Side-chain changes in a minibinder against a rosid importin N-terminal domain-containing protein

Target sequence: MLLELFSFINTRYYGDILRGLFPLFGESEPDDAVRDNAAGAVARMIMAHPPSVPLNQVLPVFLKALPLKEDREESMAVYSCVSTLVLSSNQQILALVPELINLFAQVVVSPVETPEVKAQVGRAFSHLISLYGHQMQPLLSNLSPAHASALAAFAPKS

Starting binder, 72 residues: MPMTEEEFEAELEAIDREWAEERGIEPKEPFSLSGFVEDMKSSPEARAAFRKYLLKLVDKIIEFAESQAAAQ

The site is mostly helical. Binder helix 1 meets target Y13, helix 2 lies along target D16 to L24, and helix 3 runs from target E29 and E73, past A41, to H49 and F6. Residues belong to the binder unless marked as the target's. All structures and effects on binding are computational predictions, not measurements. Each mutant is made from and compared with the current lead, initially the starting binder.

Mutant 1. In F50I+L57I, the binder's predicted hold on the target is much weaker. F50 rests against target L24, V34 and N37, whereas the shorter isoleucine misses L24. Position 57 only grazes target I17, and A65 loses target H49. Poorer nonpolar packing is a plausible cause, though neither change is isolated.

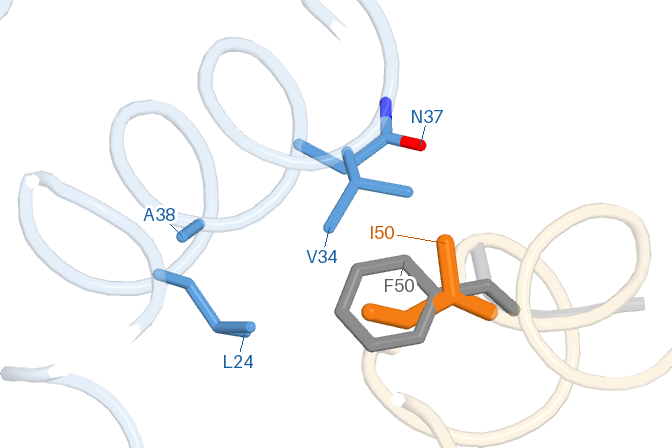
Close-up of F50I with target L24, V34, N37 and A38, showing the old side chain in gray, the new in orange and target residues in blue. Only one of the repeated predictions is pictured each time, with dashes for its possible hydrogen bonds; the text counts only contacts that most of the models share.

Mutant 2. F8L probably binds more strongly, according to the model. Leucine keeps the contact with target Y13, and neighboring E9 now also leans against that ring. The smaller side chain may let helix 1 settle better around the tyrosine. This mutant becomes the current lead.

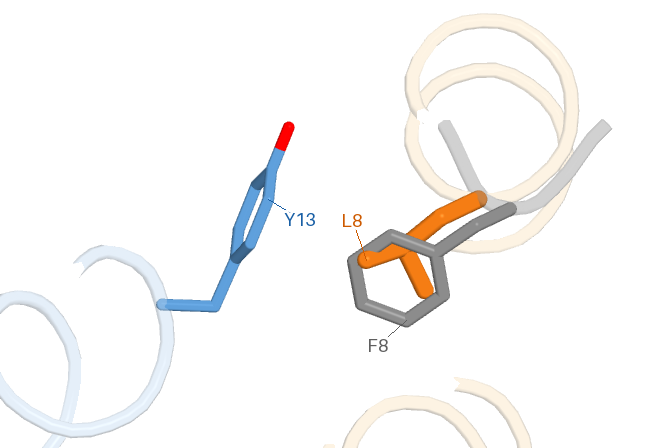
F8L beside target Y13.

Mutant 3. Predicted consequence of R47E+F50W: greatly weakened binding. The model cannot place this binder reliably, so its contacts are unknown. Glutamate would put like charges where R47 forms a salt bridge with target E29 and touches target D31, and tryptophan may be too bulky for the space F50 fills.

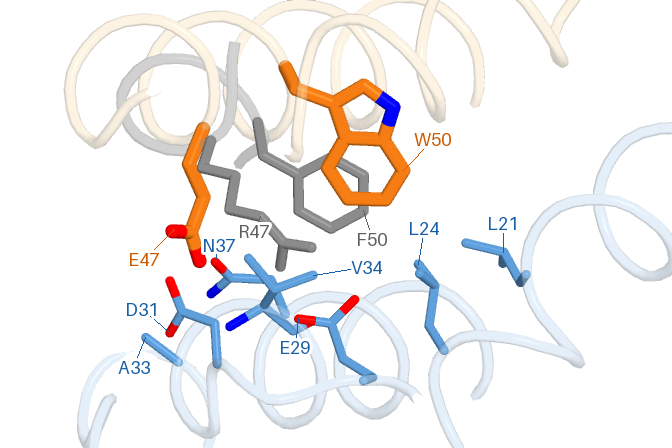
R47E+F50W laid onto the earlier design's pose, with target L24, E29, D31 and V34.

Mutant 4. In F50Y+Q68R, the modelled hold is far weaker. Tyrosine touches the same target residues as phenylalanine, while arginine keeps little of the contact between Q68 and target F6. A hydroxyl can be costly in nonpolar surroundings, but this pair alone cannot assign the loss.

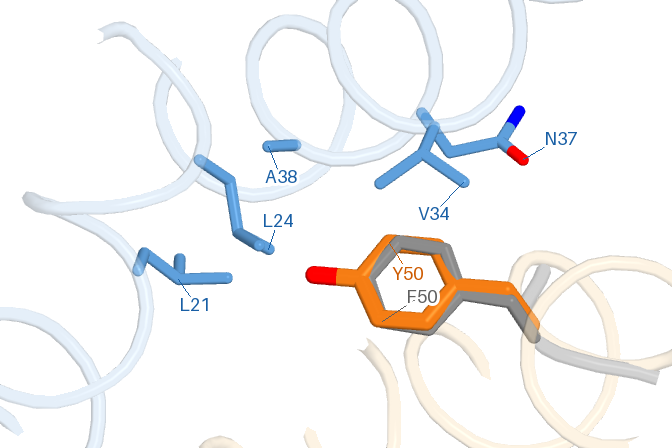
F50Y among target L21, L24, V34, N37 and A38.

Mutant 5. E5Q+F50Y is expected to bind much less strongly, and its placement is uncertain. E5 hydrogen-bonds to target Y13 and makes a salt bridge with target R12, which neutral glutamine cannot form. Suspicion nevertheless falls on F50Y, shared with mutant 4.

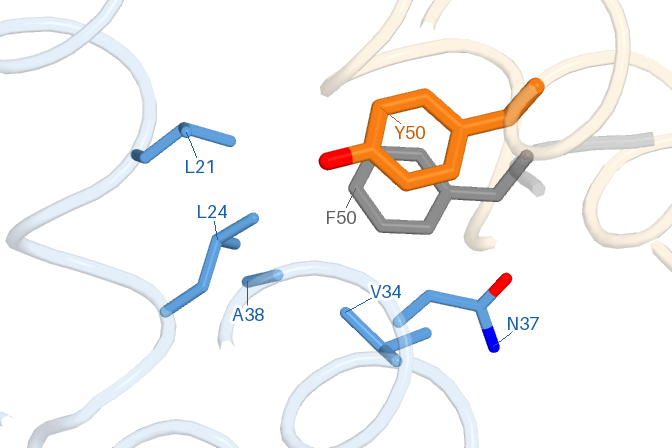
F50Y with target L21, L24, V34, N37 and A38.

Mutant 6. Computed consequence of L57M+I61F: sharply weakened binding. Neither leucine nor methionine at 57 makes a lasting target contact here. I61 fits against target Y13, Y14 and I17, while phenylalanine loses Y14. The rigid ring may fit poorly, although M57 could also disturb the binder's fold.

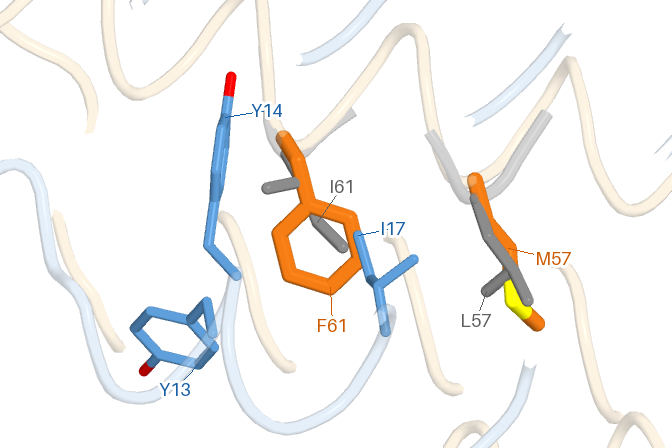
L57M+I61F near target Y13, Y14 and I17.

Mutant 7. In V58A, the predicted hold is much weaker, and no dependable binding position emerges. V58 sits against target M45, midway along helix 3. Removing just two methyl groups presumably leaves a gap in closely fitted nonpolar packing.

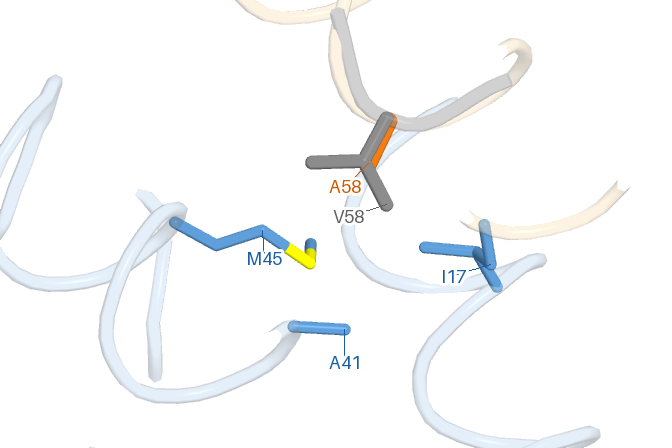
V58A laid onto the earlier design's pose, with target I17, A41 and M45.

Mutant 8. V58K+F64L probably binds far less strongly, and the model again fails to settle on a placement. Lysine would bring a charge against target M45, close to the like charge of target R44. Leucine removes the ring that meets target I9 and Y13. Mutant 7 makes position 58 a suspect without clearing F64L.

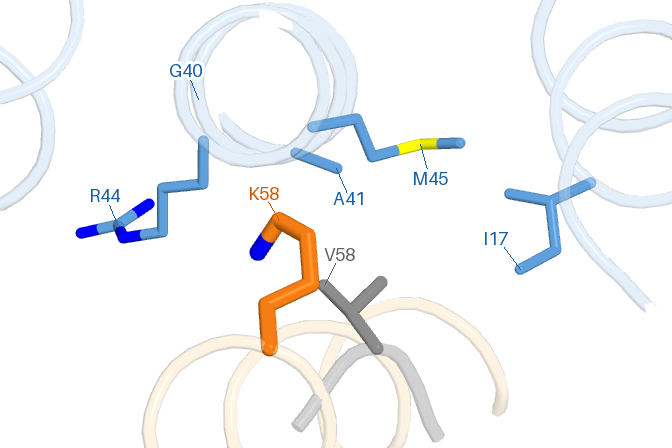
V58K with target I17, A41, R44 and M45.

Mutant 9. Modelled consequence of R47A+F64A: greatly weakened binding. A47 loses the salt bridge to target E29 and scarcely reaches target V34. A64 no longer engages target I9 or Y13, and E5 also lets go of Y13. Contacts thin at both ends of helix 3, so either truncation could be responsible.

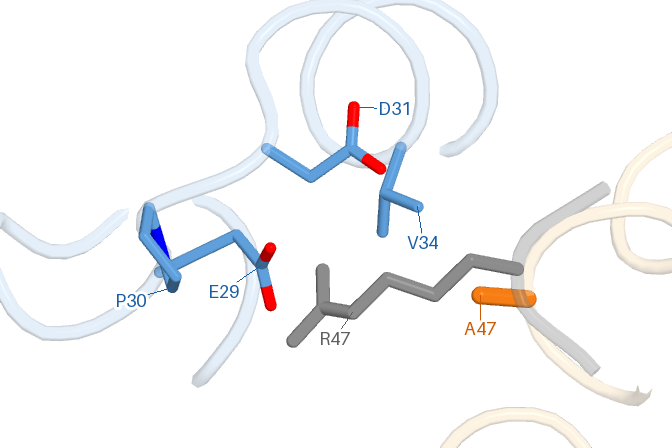
R47A near target E29, P30, D31 and V34.

Mutant 10. In K41P, the computed hold is far weaker. The contact with target L24 disappears and the binder shifts. M40 reaches target G20 and R51 gains a hydrogen bond to target N37, but F50 leaves target L24 and V34. Proline, lacking a backbone NH, probably distorts helix 2.

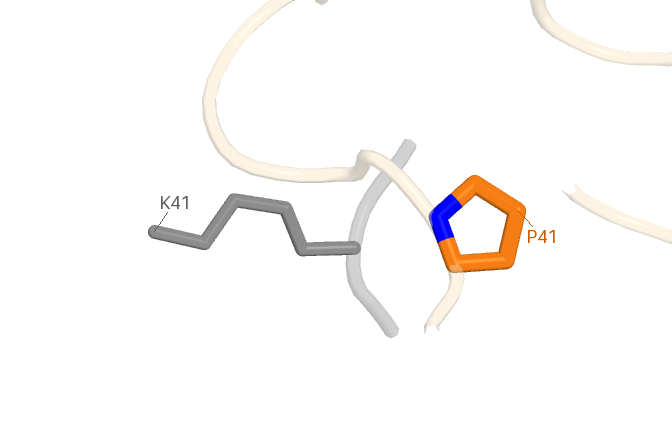
K41P, with the old binder laid onto the new pose.

Mutant 11. Q68R is predicted to bind about as strongly as the current lead, which is retained. Arginine gives up the contact with target F6 at little apparent cost. This points to F50Y as the main liability in mutant 4.

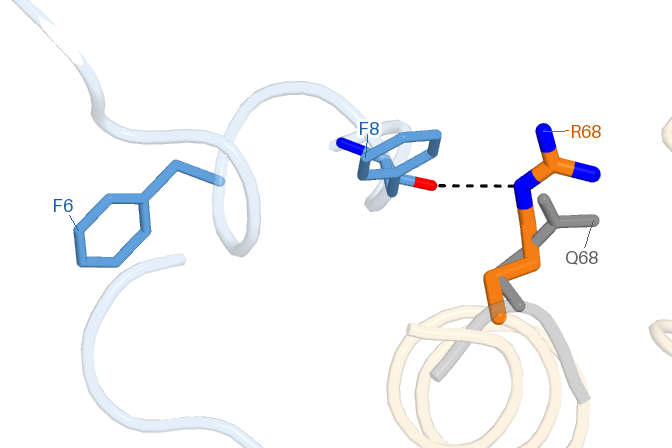
Q68R near target F6 and F8.

Mutant 12. Predicted consequence of E66R+A69E: strengthened binding. E66 has no persistent partner, whereas R66 lies against target A48 and hydrogen-bonds to its backbone. E69 trades alanine's slight touch on target F6 for a hydrogen bond to target H49. E5 and F64 also gain target N10, while F64 loses target I9. The new polar contacts plausibly anchor the end of helix 3, and the pair enters the current lead.

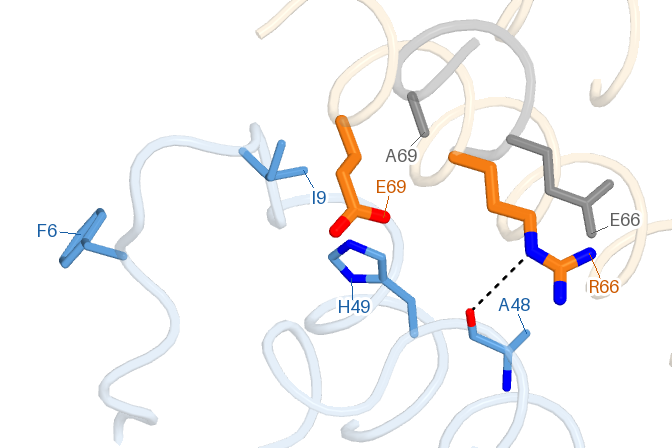
E66R+A69E with target F6, I9, A48 and H49.

Mutant 13. In V37I+A65I, the modelled hold is stronger. Position 37 keeps target G20 and exchanges target L24 for I17. I65 adds target N10 to alanine's contacts with target Y14 and H49. K41 gives up a salt bridge with target E29 but gains target L24 and a hydrogen bond to the G20 backbone. The larger nonpolar side chains may fill spare room, though their contributions cannot be separated. Both are carried forward.

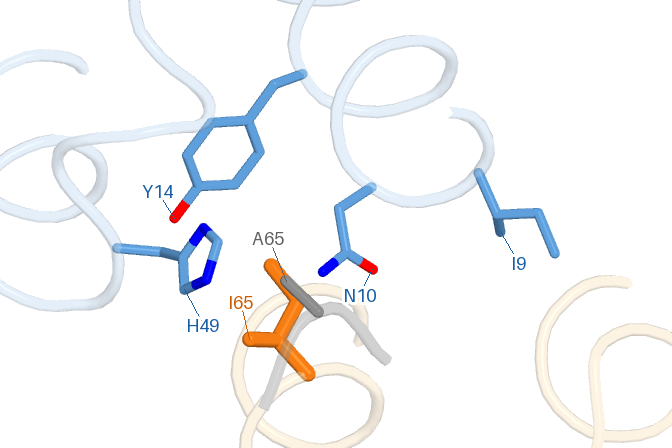
A65I among target I9, N10, Y14 and H49.

Mutant 14. S32T is expected to bind about as strongly, and is not adopted. Neither serine nor threonine in this loop holds on to the target, which may explain the tolerance. L57 gains a contact with target I17 without evident benefit.

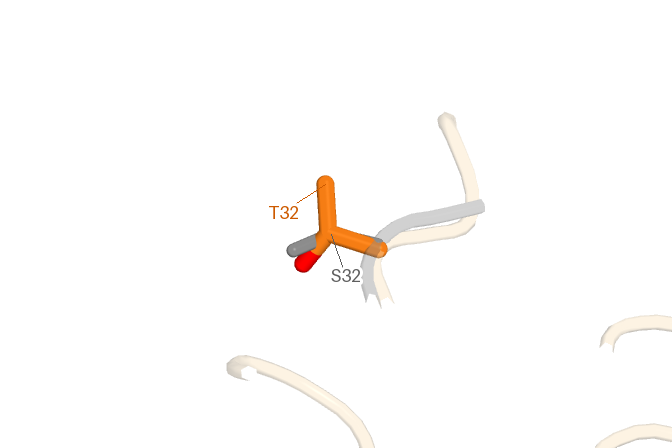
Close-up of S32T.

Mutant 15. Computed consequence of L33P+F64Y: much weaker binding. P33 still touches target D16 and I17, Y64 still touches target I9, and S34 gains hydrogen bonds to target D16. However, V58 loses target M45, and K41 loses its bond to target G20. Proline may reshape helix 2, or the new hydroxyl may fit badly.

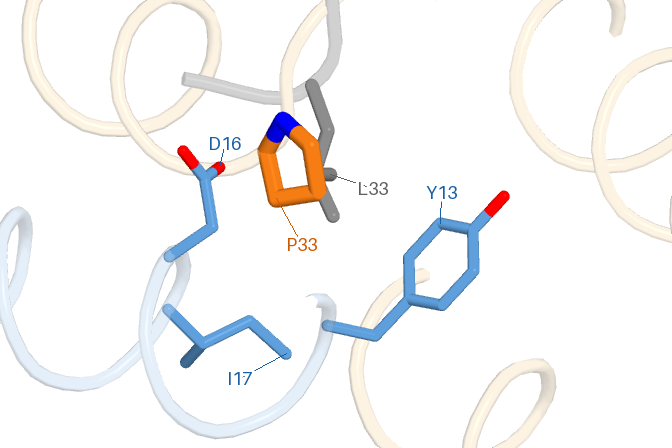
L33P beside target Y13, D16 and I17.

Mutant 16. In R51H, the predicted hold is far weaker. R51 forms salt bridges with target E73 and E74, despite the nearby positive charge of target R44. Histidine still touches target N37 and E74 but replaces both bridges with a hydrogen bond to E74. Being shorter and mostly neutral, it probably cannot complement this acidic patch.

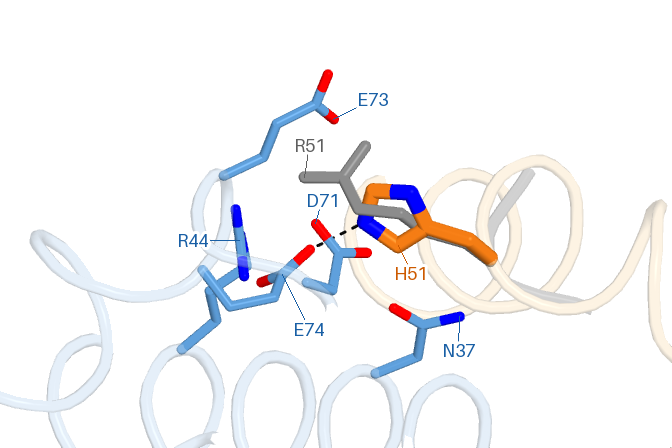
R51H with target N37, R44, D71, E73 and E74.

Mutant 17. E5P+L12M probably binds about as strongly in the model, and the current lead stands. P5 loses the salt bridge to target R12 and the hydrogen bond to target Y13. M12 touches Y13 as leucine does, and F64 gains it. The polar contacts of E5 thus seem dispensable, unless these other contacts compensate. Proline may be tolerated because it falls at the start of the helix.

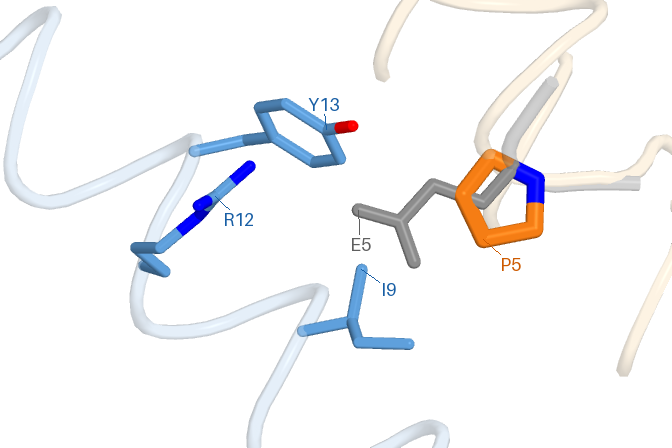
E5P near target I9, R12 and Y13.

The best design is mutant 13, which carries F8L+V37I+A65I+E66R+A69E. It is predicted to bind far more strongly than the starting binder, with a confidently modelled interface. E69 keeps its hydrogen bond to target H49, although the contacts of R66 with target A48 do not persist.

Final sequence: MPMTEEELEAELEAIDREWAEERGIEPKEPFSLSGFIEDMKSSPEARAAFRKYLLKLVDKIIEFIRSQEAAQ

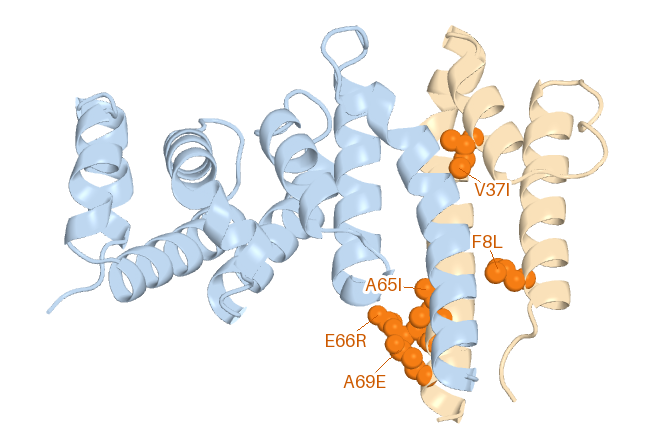
The final complex, with the target in pale blue, the binder in pale orange and side chains that differ from the start as orange spheres.

The predictions favor a closely fitted nonpolar face on helix 3, with phenylalanine at 50 against target L24 and V34, and valine at 58 against target M45. L54, I61 and F64 complete this face, although none is tested alone. Arginine is favored at 51, opposite target E73 and E74, and, on evidence from paired changes only, at 47, opposite target E29.

Around this core, the predictions prefer leucine at 8 beside target Y13, the isoleucine pair at 37 and 65, and R66 together with E69 near target A48 and H49. Positions 5, 12, 32 and 68 appear more forgiving. The clearest things to avoid are shrinking V58, removing the charge at 51 and placing proline at 41 in helix 2. Every replacement tried for F50 also accompanies a large predicted loss, always alongside a second change.